User: The target is a Clostridium transcriptional regulator with an XRE-family HTH domain.

Target sequence: MRSNLVFARGEKSQQDVARDIGISQKTLSALERGYRNPSIDLMKKIQSYYQVSMITLFEDIFAF

Starting antibody Fv, numbered sequentially along each chain: VH: EVQLVQSGAEVKKPGESLKISCKGSGYTFTSYSIGWVRQMPGKGLEWMGDINPRNSRTYYSEKFKVQVTISADKSISTAYLQWSSLKASDTAMYYCARINYDLNEPFDYWGQGTLVTVSS VL: DIVMTQTPLSLSVTPGQPASISCRSSQSLPEIFGLIFLHWYLQKPGQSPQLLIYELSNRFEGVPDRFSGSGSGTDFTLKISRVEAEDVGVYYCMQTLRTPPTFGQGTKVEIK

Folding the sequences together gives this model.
């Protein structure tokens, strides 16, 4: 579970956010649960959408 | 043309309140965060904090967290930096700047600055 | 906090000659998926800072190709291949890997 990614969505539905960023709701759910990793281009899009660093949103990918 | 236009210079006494403004134009205001940067006379640049104007979430430097309040009014594309009680040590130039998350968070466009002078 | 240390603090350059500015970070800024979270600004006399270089080596729009950035780990360099009068001002590096984002103390470039 990527809790910072879930927190960034807040009270918005996965369906609404997925529509806004141009992916399926199923894809957003898989990203939030940690079952899929996004491309760098998708991480940048999500980072811009939420205005939160991709390092924070995807801590497990950027572990160092 | 992206522009950030700040309110004019201020001369204040210690203990007075102040709210300075930063108005964005030429872009979708809610798509970019606005940061505030302090430059003390003859010194370098210091991040104070930033705000996401879409949801009003704010992030503060620990140094400035209890010193200032950052806010925004997205209906007029304006961000604010506010002190409840100014100190002489608050004398500085204050910049607003737009955070570009696509470029991994540089400040891509800057306001002209607001000079704040606090003298006893 | 990551401390960014610039050298030299001041430099005088003959017009048309190269200039080189060093920025060192107190912690490594690793390359992560091809990204290095380091940026450069120029503050011309009496002006606001302006973005020059983002993500180590990418020139921002309108920035001449005489400006280039490089480096890795803790050591980063901004180079100006041929300094012009309009390049006068104070140059700052900045890291955005970790909160708080932090700037170097600045390098003043003058024409002699």
């Amino acid at each position: 579970m990527r809790s910072n990614l879930v927190f960034a969505r807040g009270e918005k539905s996965q369906q609404d956010v997925a529509r806004d960023i141009g992916i399926s709701q199923k894809t957003l759910s898989a990203l939030e649960r940690g079952y899929r990793n996004p491309s760098i281009d998708l991480m940048k899009k999500i980072q811009s959408y939420y205005q939160v660093s991709m390092i924070t949103l995807f801590e497990d990918i950027f572990a160092f | 043309e992206v522009q950030l236009v700040q309110s004019g210079a201020e001369v204040k006494k210690p203990g007075e309140s102040l709210k300075i403004s930063c108005k964005g134009s030429g872009y979708t205001f809610t798509s970019y965060s606005i940061g505030w940067v302090r430059q003390m006379p003859g010194k370098g640049l210091e991040w104070m904090g930033d705000i996401n104007p879409r949801n009003s979430r704010t992030y503060y430097s620990e140094k400035f967290k209890v010193q200032v309040t950052i806010s925004a009014d997205k209906s007029i594309s304006t961000a604010y930096l506010q002190w409840s009680s100014l100190k002489a040590s608050d004398t500085a130039m204050y910049y607003c700047a737009r955070i570009n998350y696509d470029l991994n968070e540089p400040f891509d466009y800057w306001g002209q600055g607001t000079l704040v002078t606090v003298s006893s | 906090d990551i401390v960014m240390t610039q050298t030299p603090l001041s430099l005088s350059v003959t017009p048309g000659q190269p200039a080189s500015i060093s920025c060192r970070s107190s912690q490594s800024l690793p390359e992560i998926f091809g990204l290095i979270f380091l940026h450069w600004y120029l503050q011309k006399p009496g002006q606001s800072p302006q973005l020059l270089i983002y993500e180590l080596s990418n020139r921002f729009e309108g920035v001449p190709d005489r400006f280039s950035g490089s480096g890795s780990g803790t050591d980063f360099t901004l180079k100006i291949s041929r300094v012009e009068a309009e390049d006068v001002g104070v140059y700052y590096c900045m890291q955005t890997l970790r909160t708080p984002p932090t700037f170097g103390q600045g390098t003043k470039v003058e024409i002699k």

All structures, and all effects of mutations on binding, are computed rather than measured.

What happens with heavy-chain asparagine 52 to leucine, plus light-chain isoleucine 32 to methionine and leucine 35 to tryptophan?

Model: Asn52 hydrogen-bonds to the target's Tyr50 backbone, Ile32 rests against its Phe62 and Phe64, and Leu35 meets its Ile40. The mutant ranks worse than its parent, the starting design. No reliable pose emerges to show why.

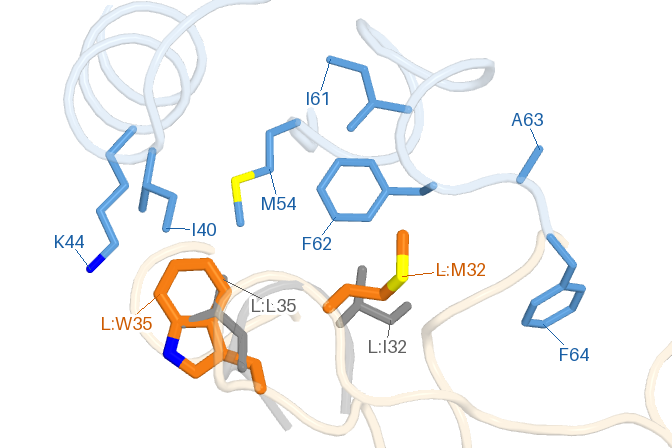
Light-chain leucine 35 to tryptophan and isoleucine 32 to methionine near target Ile40 and Phe62, with old side chains gray, new ones orange and the target blue. Dashes in these pictures mark polar contacts in a single prediction; the text goes by what most predictions agree on, which may be fewer bonds.

User: And heavy-chain tyrosine 101 to lysine and glutamate 105 to alanine, with light-chain phenylalanine 33 to leucine?

Model: Tyr101 lies across target Gln47, Gln51, Val52 and Ser53, hydrogen-bonding to both glutamines. Glu105 touches target Ser53, and Phe33 meets target Ile61 and Phe62. Predicted affinity is lower. The new contacts are uncertain, but losing two rings may cost packing.

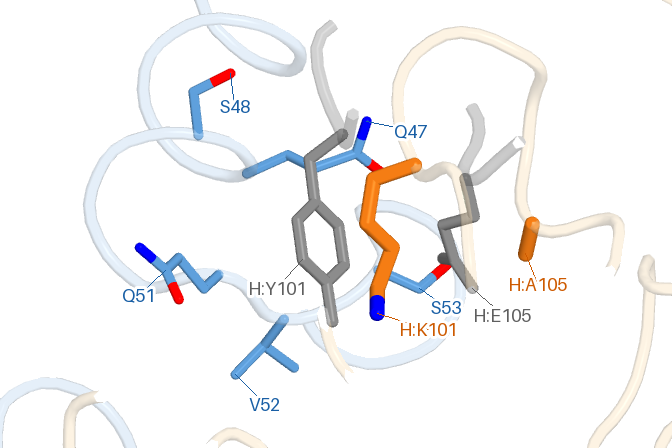
Heavy-chain tyrosine 101 to lysine and glutamate 105 to alanine, near target Gln47 and Ser53.

User: What about heavy-chain asparagine 52 to leucine, arginine 54 to glycine and arginine 57 to lysine?

Model: Asn52 and Arg54 hydrogen-bond to the target backbone at Tyr50 and Tyr49, while Arg57 grazes target Phe7 and Ala8. This scores below the parent. Its placement is unclear, though leucine and glycine cannot make those side-chain bonds.

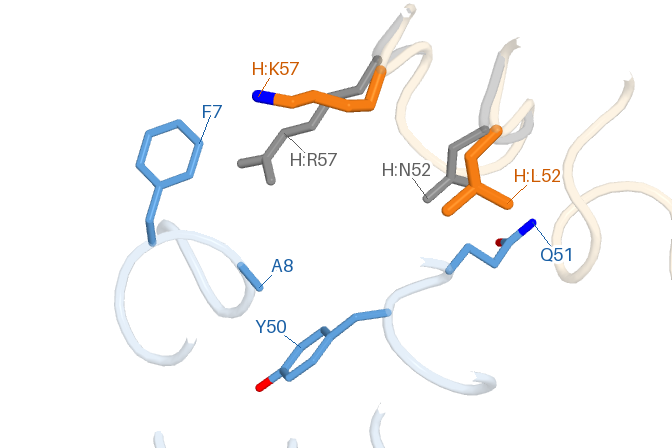
Heavy-chain asparagine 52 to leucine and arginine 57 to lysine, overlaid on the parent's pose near target Phe7 and Tyr50.

User: Heavy-chain arginine 57 to leucine and tyrosine 101 to phenylalanine, with light-chain leucine 35 to aspartate?

Model: Arg57 is peripheral, whereas Tyr101 covers target Val52 and its neighbors and Leu35 touches target Ile40. The mutant ranks worse. It has no dependable pose; a charge beside hydrophobic Ile40 may contribute.

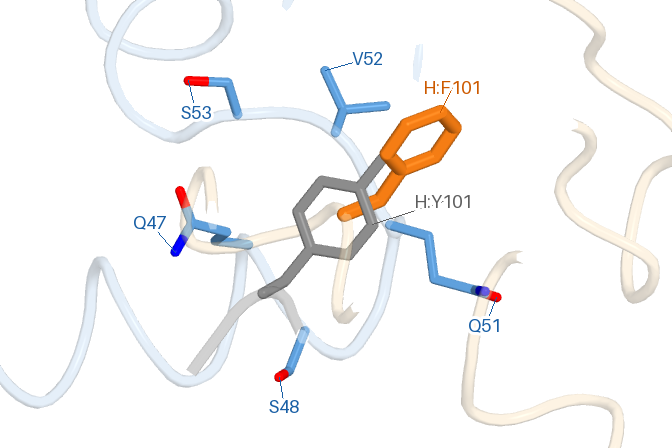
Heavy-chain tyrosine 101 to phenylalanine, overlaid on the parent's pose near target Gln51 and Val52.

User: Heavy-chain serine 31 to aspartate and glutamate 105 to serine, with light-chain threonine 96 to glycine?

Model: Ser31 brushes target Gln51, Glu105 leans on target Ser53, and Thr96 has no stable contact. The score is about level, so the parent stays. Asp31, Ser105 and Gly96 only skim target Gln51, Ser53 and Ile55, respectively. New packing elsewhere, including light-chain Leu35 against target Met54, may offset the reduced Ser53 contact.

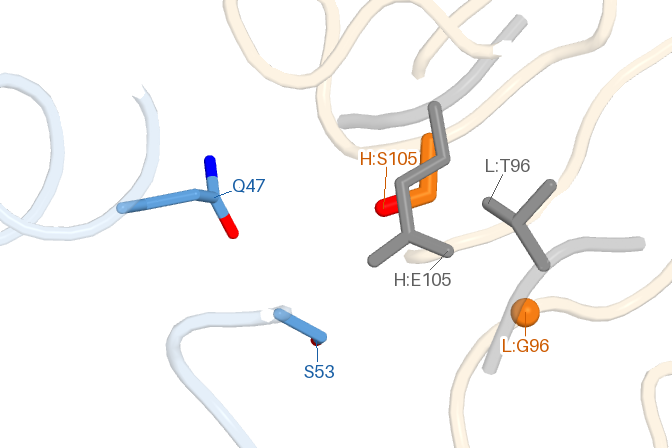
Heavy-chain glutamate 105 to serine and light-chain threonine 96 to glycine, with target Gln47 and Ser53.

User: How about heavy-chain tyrosine 101 to glutamine, with light-chain phenylalanine 33 to leucine and leucine 35 to isoleucine?

Model: Tyr101 covers the target's Gln51 region, and the other two meet its Ile61, Phe62 and Ile40. Predicted affinity comes out lower. With the pose unresolved, lost aromatic surface is only a possible cause.

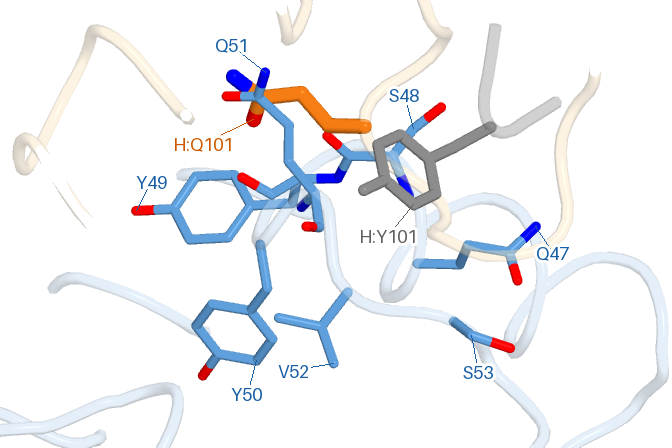
Heavy-chain tyrosine 101 to glutamine, overlaid on the parent's pose near target Gln47 and Gln51.

User: Heavy-chain tyrosine 101 to threonine, with light-chain leucine 35 to threonine and phenylalanine 37 to glutamine?

Model: The originals touch target Val52, Ile40 and Ile55, among others. This ranks worse. It cannot be placed reliably, but smaller polar side chains probably suit those hydrophobic partners poorly.

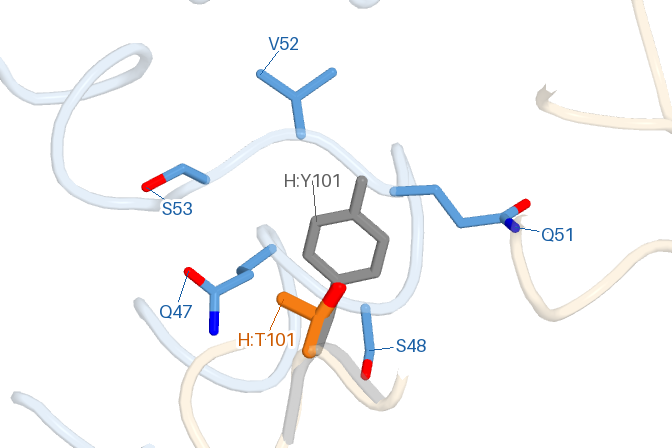
Heavy-chain tyrosine 101 to threonine, overlaid on the parent's pose near target Gln51 and Val52.

User: Heavy-chain arginine 54 to aspartate, aspartate 102 to tyrosine and asparagine 104 to serine?

Model: These hydrogen-bond to the target's Tyr49 backbone, Ser48 and Gln47, respectively. The mutant scores far above the parent and replaces it. Tyr102, in CDR-H3, lies against target Lys44, Lys45 and Ser48, while Asp54 has no lasting contact and Ser104 grazes Gln47. Heavy-chain Thr30 and Ser33 gain backbone hydrogen bonds to target Gln51, although Asn52 loses its bond to target Tyr50. A ring against the lysines' hydrocarbon stems plausibly helps, but no mutation is tested alone.

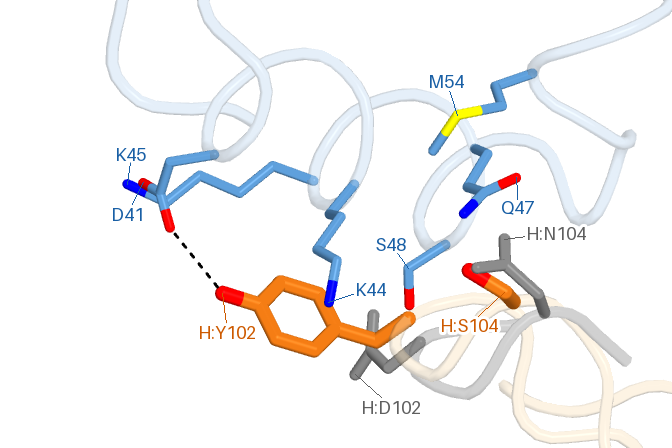
Heavy-chain aspartate 102 to tyrosine and asparagine 104 to serine, near target Lys44, Lys45, Gln47 and Ser48.

User: On that parent, heavy-chain tyrosine 101 to valine, with light-chain leucine 35 to phenylalanine and phenylalanine 37 to leucine?

Model: Tyr101 now also reaches target Ser48. Leu35 meets target Ile40, Lys44 and Met54, and Phe37 meets target Met54 and Ile55. Predicted affinity is far lower. No clear pose results, perhaps because shape matters here as well as hydrophobicity.

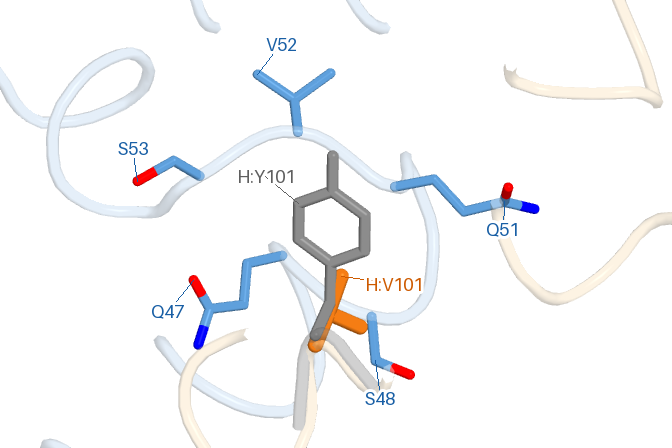
Heavy-chain tyrosine 101 to valine, overlaid on the parent's pose near target Ser48 and Val52.

User: Heavy-chain threonine 30 to serine and tyrosine 101 to asparagine, with light-chain phenylalanine 37 to leucine?

Model: Thr30's backbone bonds to target Gln51, Tyr101 covers that region, and Phe37 contacts target Met54 and Ile55. The mutant ranks far worse. Its contacts are unresolved; since serine could keep a backbone bond, the lost rings are likelier causes.

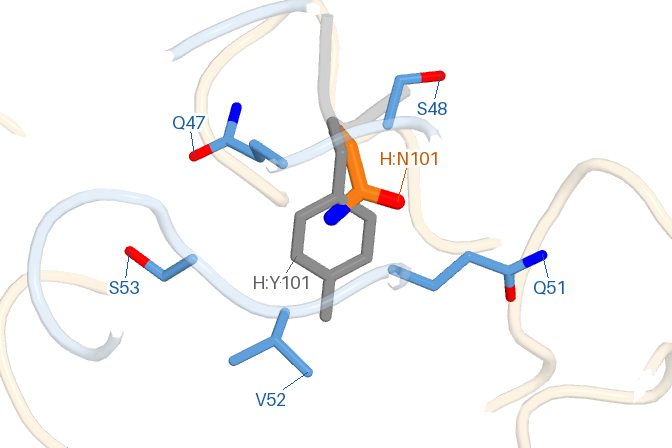
Heavy-chain tyrosine 101 to asparagine, near target Gln47 and Gln51.

User: What of heavy-chain threonine 30 to serine, serine 33 to glutamine and tyrosine 102 to asparagine?

Model: Thr30 and Ser33 hydrogen-bond to target Gln51, and Tyr102 rests on target Lys44 and Lys45. This scores far below the parent. The geometry is uncertain, but glutamine may crowd Gln51, and asparagine offers less packing surface.

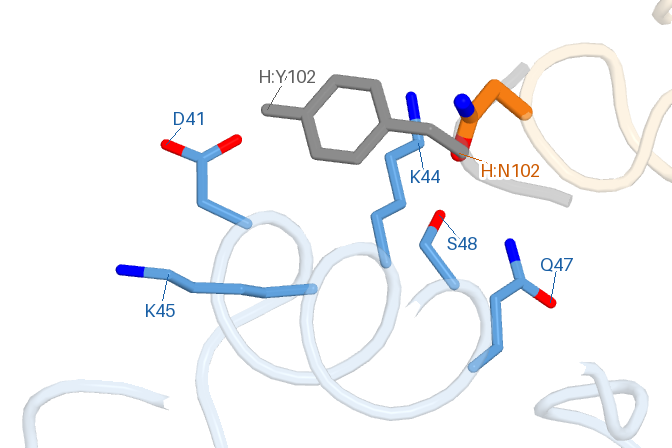
Heavy-chain tyrosine 102 to asparagine, near target Lys44 and Lys45.

User: Heavy-chain arginine 57 to lysine, tyrosine 101 to threonine and glutamate 105 to aspartate?

Model: In this parent, Arg57 hydrogen-bonds to the target's Gln51 backbone and Glu105 to its Ser53, with Tyr101 touching both partners. Predicted affinity is much lower. Shorter side chains may fail to reach, though no trustworthy pose confirms it.

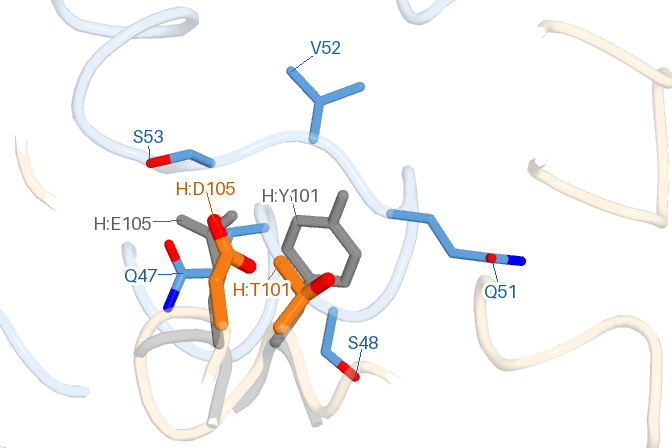
Heavy-chain tyrosine 101 to threonine and glutamate 105 to aspartate, near target Gln51 and Ser53.

User: Heavy-chain asparagine 100 to aspartate, tyrosine 101 to valine and tyrosine 102 to aspartate?

Model: Asn100 has no consistent contact, while the tyrosines lie along the target from Lys44 to Ser53. The ranking is far worse. Placement is uncertain, but added negative charge apparently cannot replace the rings, despite the target's lysines.

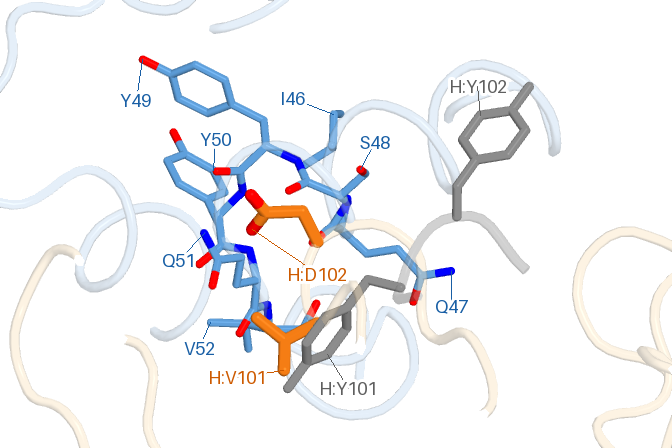
Heavy-chain tyrosine 102 to aspartate and tyrosine 101 to valine, overlaid on the parent's pose near target Gln47 and Ser48.

User: Heavy-chain asparagine 52 to aspartate, tyrosine 59 to alanine and tyrosine 101 to arginine?

Model: Asn52 and Tyr101 both touch target Gln51; Tyr59 has no regular partner. This scores far below the parent. It lacks a convincing pose, and new charges may be costly to bury against this neutral patch.

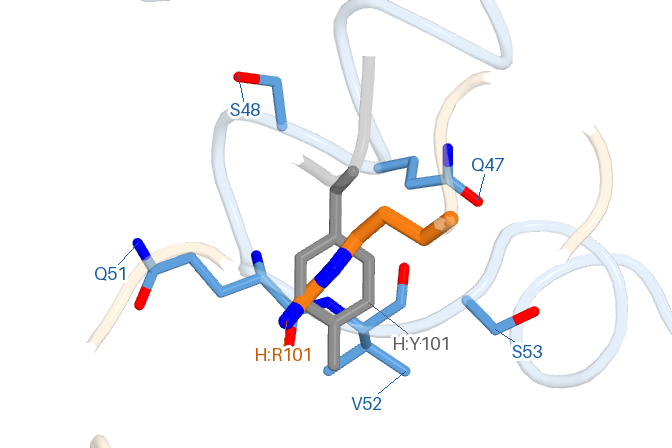
Heavy-chain tyrosine 101 to arginine, near target Gln51 and Val52.

User: Heavy-chain threonine 30 to histidine and tyrosine 101 to arginine, with light-chain proline 30 to leucine?

Model: Thr30 and Tyr101 hydrogen-bond to target Gln51, while Pro30 makes no persistent contact. Predicted affinity is far lower. The pose is again undetermined, with loss of Tyr101 a recurring suspect.

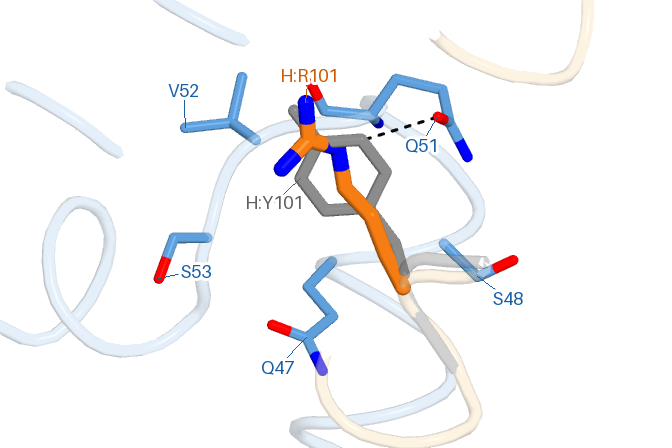
Heavy-chain tyrosine 101 to arginine, near target Gln47 and Ser53.

User: Heavy-chain serine 31 to arginine, with light-chain isoleucine 32 to leucine and leucine 97 to phenylalanine?

Model: Ser31's backbone bonds to target Gln51, Ile32 meets target Phe62, and Leu97 just brushes target Ile55. The mutant ranks better and becomes the parent. Arg31 and Leu32 keep those contacts, while Phe97, in CDR-L3, settles against target Ile55 and Phe64. Heavy-chain Tyr101 loses its packing against target Ser48. Fuller hydrophobic coverage by Phe97 may explain the gain, though its effect is not isolated.

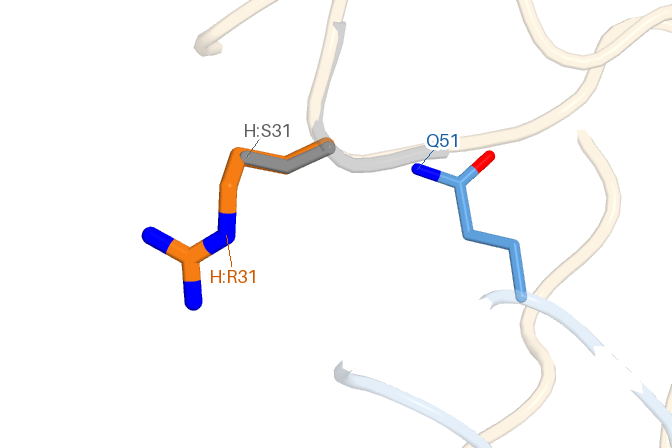
Heavy-chain serine 31 to arginine, beside target Gln51.

User: Heavy-chain tyrosine 102 to tryptophan, with light-chain leucine 32 to isoleucine and phenylalanine 97 to leucine?

Model: Tyr102 rests on target Lys44, Lys45 and Ser48, Leu32 on target Phe62, and Phe97 on target Ile55 and Phe64. This scores below the parent. Trp102 still covers the lysines and Ile32 still meets Phe62, but Leu97 keeps only Ile55. That fits a useful ring at light-chain 97, although the other mutations may contribute.

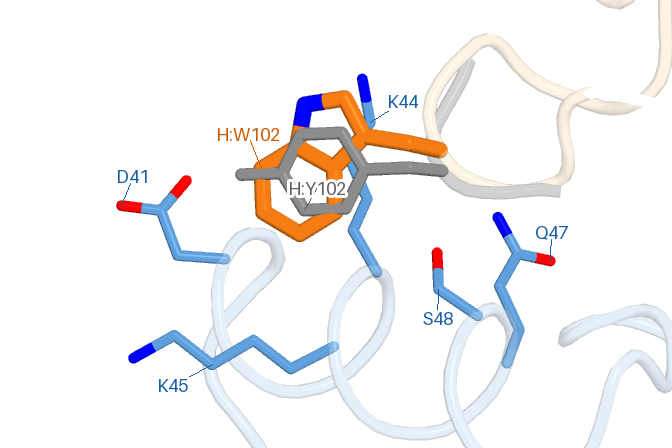
Heavy-chain tyrosine 102 to tryptophan, near target Lys44, Lys45 and Ser48.

User: Which design ranks best overall?

Model: It carries heavy-chain Arg31, Asp54, Tyr102 and Ser104, plus light-chain Leu32 and Phe97. It ranks far better than the start, with a moderately confident predicted interface.

Its sequence: VH: EVQLVQSGAEVKKPGESLKISCKGSGYTFTRYSIGWVRQMPGKGLEWMGDINPDNSRTYYSEKFKVQVTISADKSISTAYLQWSSLKASDTAMYYCARINYYLSEPFDYWGQGTLVTVSS VL: DIVMTQTPLSLSVTPGQPASISCRSSQSLPELFGLIFLHWYLQKPGQSPQLLIYELSNRFEGVPDRFSGSGSGTDFTLKISRVEAEDVGVYYCMQTFRTPPTFGQGTKVEIK

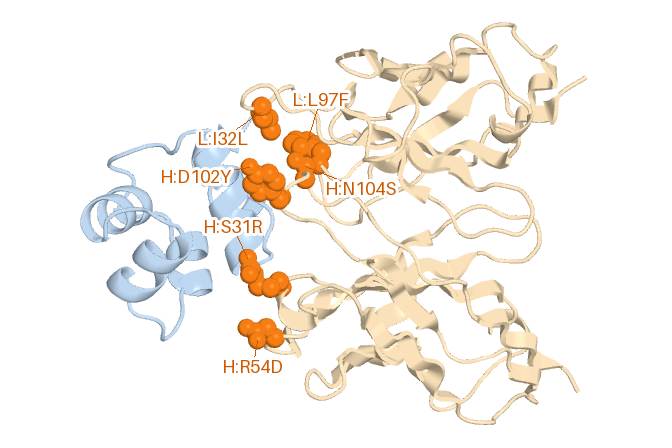
The whole final complex, with the target pale blue, the binder pale orange and side chains that differ from the start as orange spheres.

User: What does this target want from a binder?

Model: The predictions favor tyrosines at heavy-chain 101 and 102, covering the target from Lys44 to Ser53. Target Gln51 takes hydrogen bonds from the heavy-chain backbone at 30, 31 and 33, and from the small Ser33 side chain. The long heavy-chain Arg57 and Glu105 add hydrogen bonds nearby.

On the light chain, they favor hydrophobic Leu32, Phe33, Leu35, Phe37 and Phe97 against the target patch of Ile40, Met54, Ile55, Phe62 and Phe64. Light-chain Glu55, never varied, forms a salt bridge with target Lys44.

They disfavor shrinking the contacting rings or putting polar groups against that hydrophobic patch. Every mutant lacking heavy-chain Tyr101 ranks worse, even with phenylalanine there. Because the mutations always come in groups, each single-position preference remains an inference.